The starting design is a 90-residue helical minibinder that sits against a putative pre-16S rRNA nuclease from Alphaproteobacteria. All structures here are predictions, and every effect on binding is computed from them rather than measured.

Target sequence: MPVTLEDIAKLKSLNKALLALDLGGKRIGVAASDRTWMIASTLEVIQHEKFTLSAKRVKDLYDEKKSCAIVVGLPLNMDGTKGPRAQSAADFVRNFEELYPDIPIVLWDERLSTVAVETILVEADLSRKRRKEVIDKVAANYILQGFLDRMENVCRSTKPL

Starting binder: GREEKLFRAFERFFDYALETAKDEKQFFRMMHQEFEVLMIIFGIDFDELVELIEHGLKASDLSEERKKKIKKRLKKFLEFRRKVLELENQ

Predicted structure:
Amino acid sequence: MPVTLEDIAKLKSLNKALLALDLGGKRIGVAASDRTWMIASTLEVIQHEKFTLSAKRVKDLYDEKKSCAIVVGLPLNMDGTKGPRAQSAADFVRNFEELYPDIPIVLWDERLSTVAVETILVEADLSRKRRKEVIDKVAANYILQGFLDRMENVCRSTKPL
Amino acid sequence: GREEKLFRAFERFFDYALETAKDEKQFFRMMHQEFEVLMIIFGIDFDELVELIEHGLKASDLSEERKKKIKKRLKKFLEFRRKVLELENQ
Repeated sequence: MPVTLEDIAKLKSLNKALLALDLGGKRIGVAASDRTWMIASTLEVIQHEKFTLSAKRVKDLYDEKKSCAIVVGLPLNMDGTKGPRAQSAADFVRNFEELYPDIPIVLWDERLSTVAVETILVEADLSRKRRKEVIDKVAANYILQGFLDRMENVCRSTKPL
Repeated sequence: GREEKLFRAFERFFDYALETAKDEKQFFRMMHQEFEVLMIIFGIDFDELVELIEHGLKASDLSEERKKKIKKRLKKFLEFRRKVLELENQ
């Protein structure tokens, strides 16, 4: 069962990274923070075919980055309703938690806008296919950055650890 | 050309971060994110991106006041990024 923002805030004193996932139908975008939770950086795009293979790759990246938790984007429609991807994301998280029960997972509302990015990509004369590829690569970064911004306020309200 | 498109994309990202960020730390986080996007779009590394932005700034028809503002914020961002990356490597 996913943990709360406050549960994650308690982990900041471990000086470990956070990993973030953008769960797409055929691709999983991955981003990681630095260990002080100051910046988010794009790490990898996993080609997603089978759960067990993708989960293993996520776990390997999690371990490589010395992470303490995973942030999973919740792909809501812009009106806040759940679409098919939100349901698939919930299934992935449930299966991942069964496989790796010791890894904390927090859900994050990813209605973070990439509209400005898409506008700039159109002005740079990128094809629709190329724009989607770029957005898919950076989506996890945007998810994690929004989470880090929120966590700064949560950690500030939770007296020094 | 492509270098002009890169500078215009940077300028739009820069202004978006300036308008959206609530404080200087968030501005730097947004700049870091935007630089990753630009590196991906144009297939270049960080040092090349910085060089192209600085070249585009010199070649631009922006006012001297705006050029100075961009240069000052860019310098602070680069220092911020260097410090964060040094801590990551310790």

The binder's second helix supplies most of the interface. Its Lys25 and Arg29 reach the target's acidic Asp149 and Glu152, its Glu36 hydrogen-bonds to Thr42 and Asn141, and its Val37, Ile40 and Ile41 cover a largely nonpolar patch around Val134 and Val138. The first helix lies along the target's Ala116, Ile120 and Glu123. The fourth helix and tail meet the target loop running from Asp34 to Ile39.

Each variant is built on the incumbent, the best design so far, and compared with it.

## Variant 1: p.Lys5Arg

Versus the incumbent, the p.Lys5Arg variant is predicted to bind about equally well. Neither side chain makes steady contact with the target from this spot on the first helix, and the positive charge is conserved. Lys5 stays.

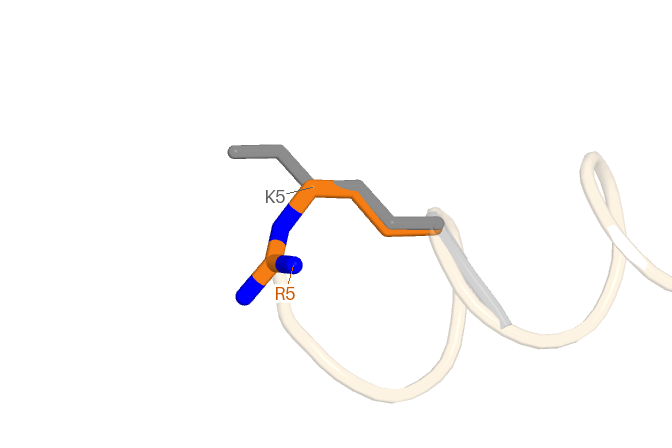
The p.Lys5Arg site, with the old side chain gray, the new one orange and no target residue (blue in close-ups) near enough to draw. Only one of the repeated predictions is pictured each time, with dashes for its possible hydrogen bonds; only those that persist from model to model count as bonds in the text.

## Variant 2: p.Arg29Phe

As a result of p.Arg29Phe, predicted affinity decreases. The binder's Arg29 forms salt bridges with the target's Asp149 and Glu152 and hydrogen-bonds to the backbone of Trp37 and Met38. Phenylalanine still rests against Met38 and Gln145 and adds Ile39, but makes none of those polar bonds. Leaving the acidic pair without this partner probably costs more than the ring gains, and Arg29 stays.

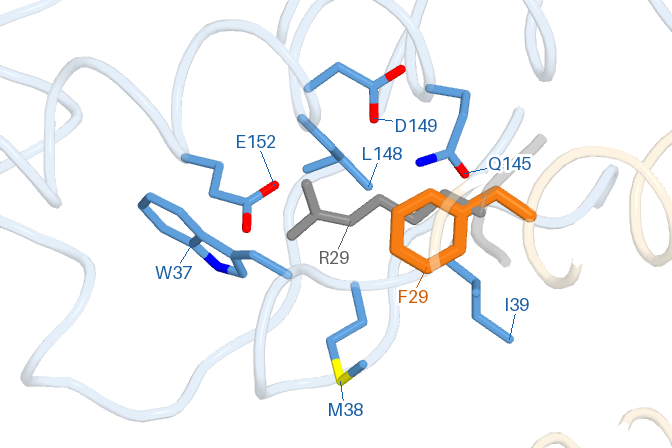
The p.Arg29Phe site with the target's Met38, Ile39, Gln145, Asp149 and Glu152.

## Variant 3: p.Glu88Ile

Carrying p.Glu88Ile, the design is expected to bind more weakly than the incumbent. Glu88, in the binder's tail, sits close to the like-charged Asp34 of the target and hydrogen-bonds to the Arg35 backbone. Isoleucine removes the like-charge pairing and still touches Asp34, but gives up the hydrogen bond. A nonpolar side chain may suit this charged loop poorly. The replacement is dropped.

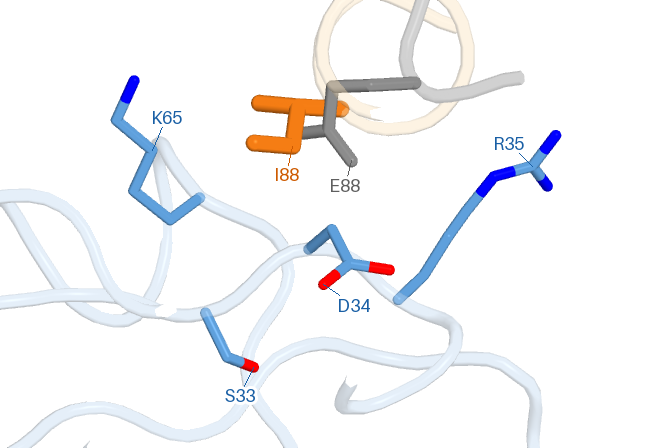
The p.Glu88Ile site with the target's Asp34 and Arg35.

## Variant 4: p.Arg29His and p.Ile40Met

The variant with p.Arg29His and p.Ile40Met is predicted to lose affinity. His29 hydrogen-bonds to the target's Gln145, Asp149 and Met38 backbone, but lacks arginine's salt bridges. Met40 trades contact with the target's Val134 for Thr42 and Val138. The loss of a firm positive charge at 29 is a plausible cause, though the two effects cannot be separated. Neither replacement is kept.

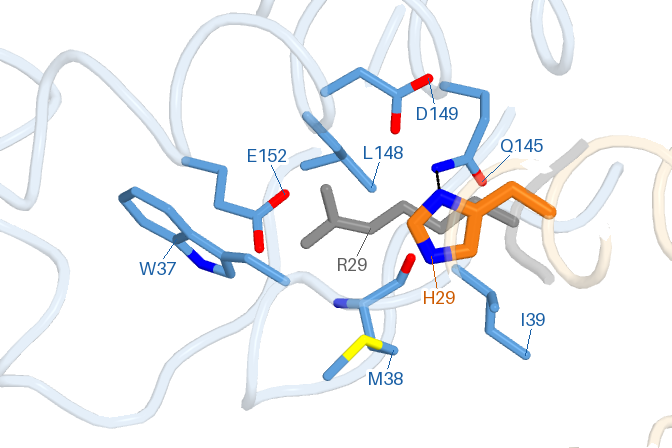
The p.Arg29His site with the target's Met38, Gln145, Asp149 and Glu152.

## Variant 5: p.Gln33Glu

The computed effect of p.Gln33Glu on binding is detrimental. Gln33, midway along the binder's second helix, lies against the target's Tyr142 and Gln145, whereas glutamate retains only Tyr142. Nearby, the binder's Glu36 loses its hydrogen bond to Asn141. The two side chains are similar in shape, which suggests that the added charge is unwelcome. Gln33 stays.

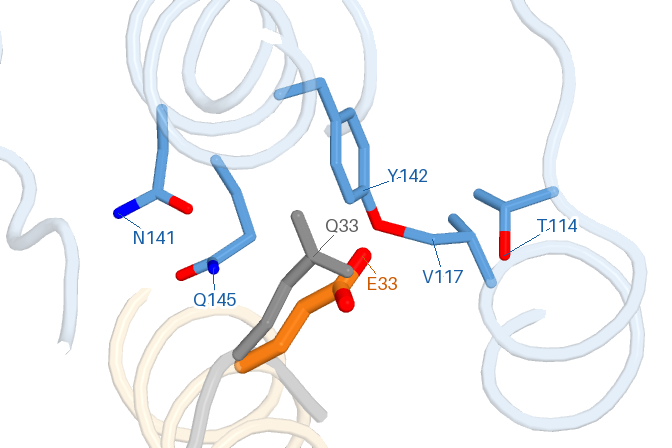
The p.Gln33Glu site with the target's Asn141, Tyr142 and Gln145.

## Variant 6: p.Lys5Tyr

Against the incumbent, the p.Lys5Tyr variant is modelled as an equally good binder. Unlike lysine, tyrosine reaches the target's Ala124, touching it and hydrogen-bonding to its backbone. Contact at this edge of the interface apparently adds little, and the incumbent stands.

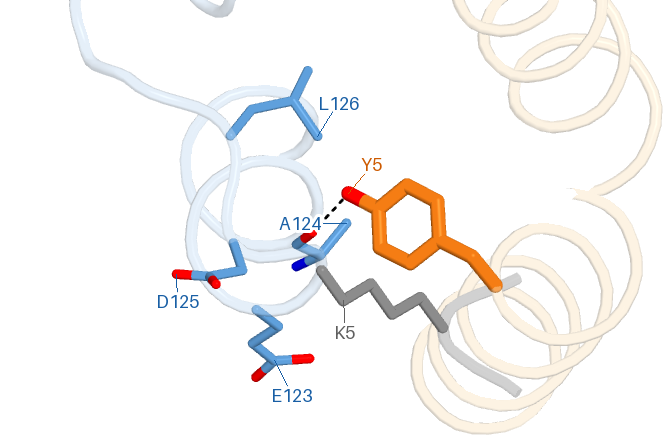
The p.Lys5Tyr site with the target's Glu123, Ala124 and Asp125.

## Variant 7: p.Phe13Tyr and p.Ile40Leu

With p.Phe13Tyr and p.Ile40Leu, predicted affinity holds. Tyr13 keeps phenylalanine's contact with the target's Ile120 and adds Ala116. Leu40 covers the target's Val134 and Lys137 as isoleucine does, but its backbone no longer bonds to Arg130. Both replacements are conservative, so each may be tolerated, or their effects may cancel. Neither is carried forward.

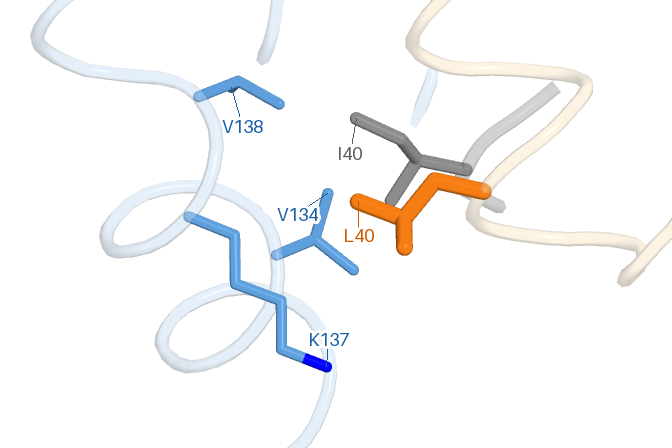
The p.Ile40Leu site with the target's Val134, Lys137 and Val138.

## Variant 8: p.Arg12Lys

Carrying p.Arg12Lys, the design is expected to bind no differently from the incumbent. Lysine preserves the salt bridge from the binder's first helix to the target's Glu123, while losing arginine's contact with Ile120. Either basic side chain seems to serve, and Arg12 stays.

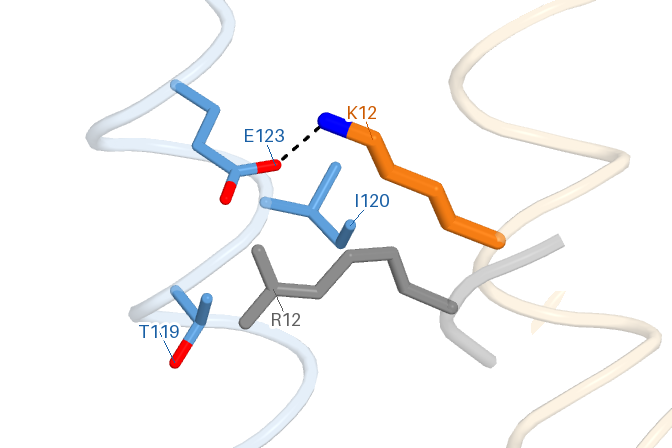
The p.Arg12Lys site with the target's Thr119, Ile120 and Glu123.

## Variant 9: p.Lys5Ile and p.Glu88Ala

The variant combining p.Lys5Ile and p.Glu88Ala is predicted to lose affinity. Ile5 picks up contact with the target's Glu123, but Ala88 only grazes Asp34 and Arg35 and lacks glutamate's hydrogen bond. The earlier results at these positions make 88 the likelier cause, although neither replacement is tested alone. Both are dropped.

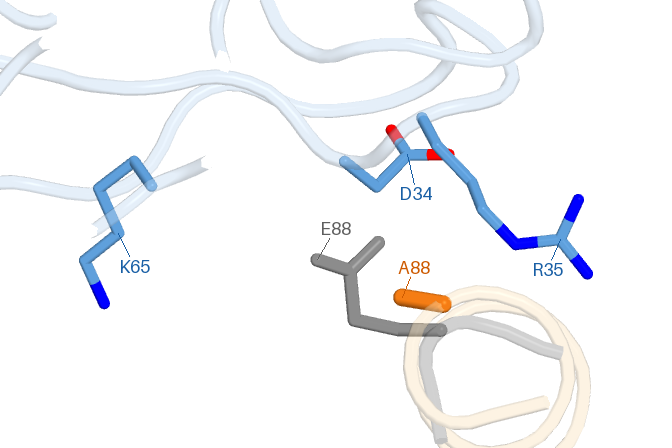
The p.Glu88Ala site with the target's Asp34 and Arg35.

## Variant 10: p.Ala9Ile

The computed effect of p.Ala9Ile on binding is favorable. Ala9, on the binder's first helix, makes no steady contact, while the larger isoleucine reaches the target's Ala124. It probably fills a gap beside a nonpolar part of the target helix, shielding that surface from water. This variant becomes the incumbent.

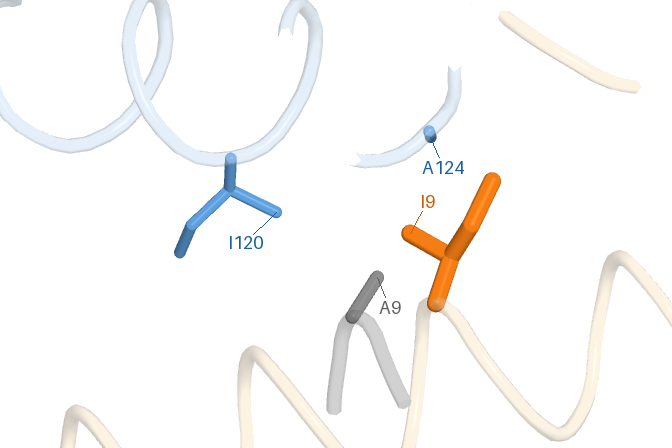
The p.Ala9Ile site with the target's Ile120 and Ala124.

## Variant 11: p.Arg12Phe and p.Val37Asp

Versus the incumbent, the variant with p.Arg12Phe and p.Val37Asp is predicted to be the weaker binder. Phe12 touches the target's Thr119 but cannot form the salt bridge to Glu123. Val37 nestles among the target's Val117, Val138 and Tyr142, whereas aspartate leaves both valines, meets Ile120 and hydrogen-bonds to Tyr142. Burying a charge in such greasy surroundings is usually costly, but either replacement could be responsible. Neither is kept.

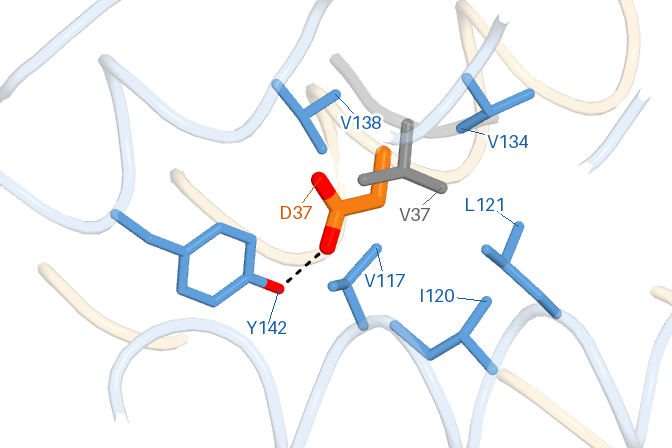
The p.Val37Asp site with the target's Val117, Ile120, Val138 and Tyr142.

## Variant 12: p.Lys5Arg and p.Arg12Lys

When p.Lys5Arg and p.Arg12Lys are combined, predicted affinity holds. In the incumbent, Lys5 now hydrogen-bonds to the backbone of the target's Ala124, and arginine does the same. Lys12 maintains both the Ile120 contact and the Glu123 salt bridge. Charges and partners are essentially unchanged, and the incumbent stands.

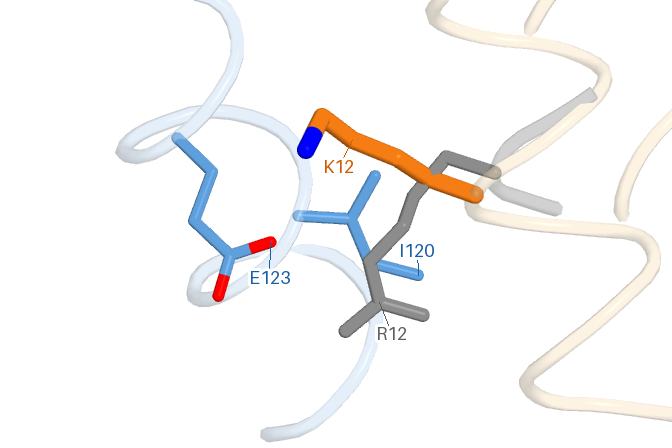
The p.Arg12Lys site with the target's Ile120 and Glu123.

## Variant 13: p.Arg29Lys and p.Glu36Asp

Carrying p.Arg29Lys and p.Glu36Asp, the design is expected to bind more strongly than the incumbent. Lys29 keeps the salt bridges to the target's Asp149 and Glu152 but gives up arginine's backbone hydrogen bonds. Asp36 keeps the hydrogen bonds to the target's Thr42 and Asn141 with a shorter side chain, and no longer leans on Ser41.

Elsewhere, the binder's Ile40 gains contact with Val138 and its Leu85 with Ile39, while its Glu88 disengages. The smaller side chains may let the binder settle more snugly, but neither can be credited alone. Both pass into the new incumbent.

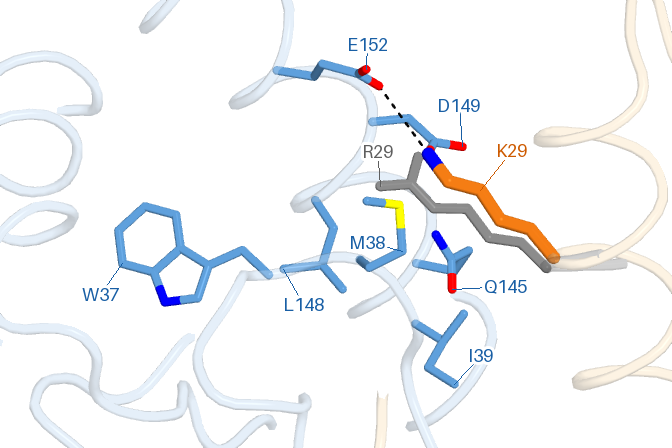
The p.Arg29Lys site with the target's Met38, Gln145, Asp149 and Glu152.

## Variant 14: p.Leu87Ile and p.Glu88Asp

The variant with p.Leu87Ile and p.Glu88Asp is predicted to keep the incumbent's affinity. Neither tail position holds a steady contact in the incumbent. Now the Ile87 backbone bonds to the target's Arg35, and Asp88 touches Asp34 and bonds to the Arg35 backbone. These bonds bring no evident gain, so a lost hydrogen bond is unlikely to be the whole explanation for the earlier results at 88. The incumbent stands.

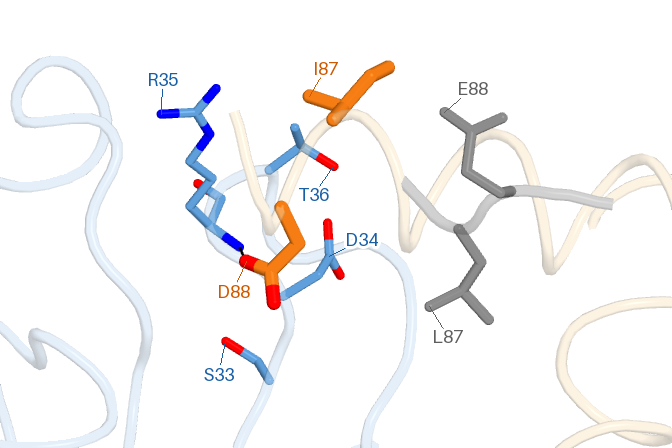
The p.Leu87Ile and p.Glu88Asp sites with the target's Asp34, Arg35 and Thr36.

## Variant 15: p.Lys25Val and p.Leu85Ala

The computed effect of p.Lys25Val with p.Leu85Ala is detrimental to binding. Lys25 lies along the target's Met38 and forms a salt bridge with Glu152, while valine merely brushes Met38. On the binder's fourth helix, Ala85 loses leucine's contact with the target's Ile39. Either loss could account for the result, and both replacements are dropped.

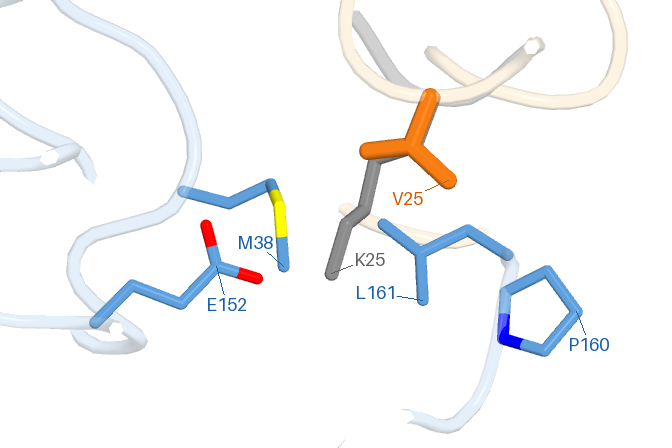
The p.Lys25Val site with the target's Met38 and Glu152.

## Variant 16: p.Gln33Pro and p.His55Glu

Compared with the incumbent, the variant with p.Gln33Pro and p.His55Glu is modelled as the weaker binder. Pro33 retains the target's Tyr142 but loses Gln145, and proline tends to distort a helix. Position 55, on the binder's third helix, has no steady target contact with either side chain. Proline is therefore the likelier cause, though it is not tested alone. Neither replacement is kept.

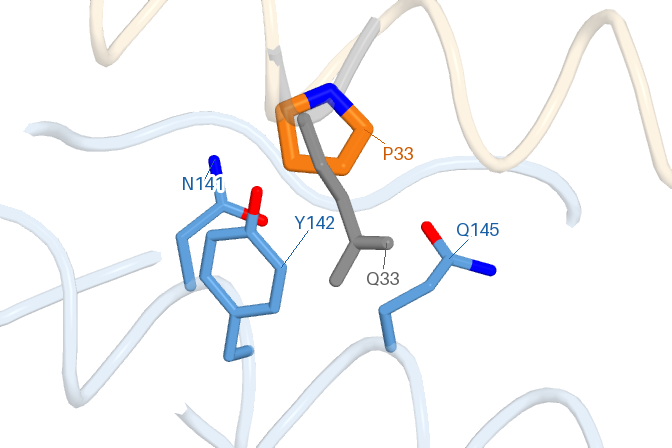
The p.Gln33Pro site with the target's Asn141, Tyr142 and Gln145.

## Final design

The best design is variant 13, which carries p.Ala9Ile, p.Arg29Lys and p.Glu36Asp. It is predicted to bind better than the starting design, and its interface is modelled with confidence.

Final binder: GREEKLFRIFERFFDYALETAKDEKQFFKMMHQEFDVLMIIFGIDFDELVELIEHGLKASDLSEERKKKIKKRLKKFLEFRRKVLELENQ

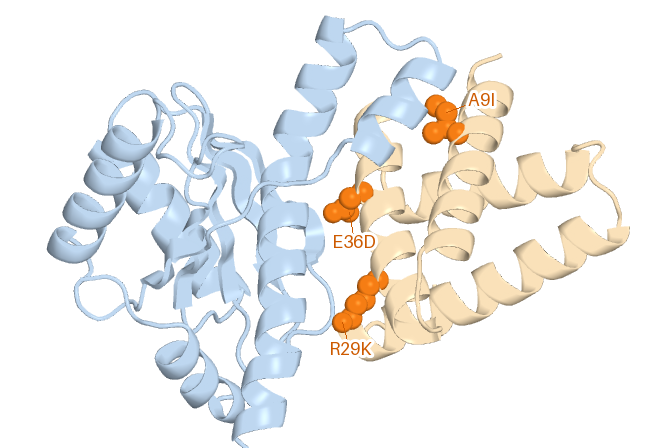
The whole final complex, with the target pale blue, the binder pale orange and the side chains that differ from the start as orange spheres.

## What the target wants

On the binder's second helix, the predictions favor positive charges at 25 and 29, facing the target's Asp149 and Glu152, and neutral glutamine at 33, against Tyr142 and Gln145. Position 36 suits an acidic hydrogen-bond acceptor for the target's Thr42 and Asn141. The preferred combination is Lys29 with Asp36.

Nonpolar side chains carry much of the rest. The binder's Val37, Ile40 and Ile41 cover the patch around Val134 and Val138, while its Phe80, Val84 and Leu85 lie on the loop bearing Met38 and Ile39. On the first helix, the predictions favor isoleucine over alanine at 9, facing Ala124. The aromatic residues at 13 and 16 cover Ile120, and either arginine or lysine at 12 can pair with Glu123. Extra contacts from position 5 or the tail bring no evident benefit.

The clearest things to avoid, each predicted to weaken binding on its own, are phenylalanine at 29, glutamate at 33 and isoleucine at 88. Paired replacements also argue, less firmly, against aspartate at 37, proline at 33, losing the positive charge at 12 or 25, and trimming 85 or 88 to alanine.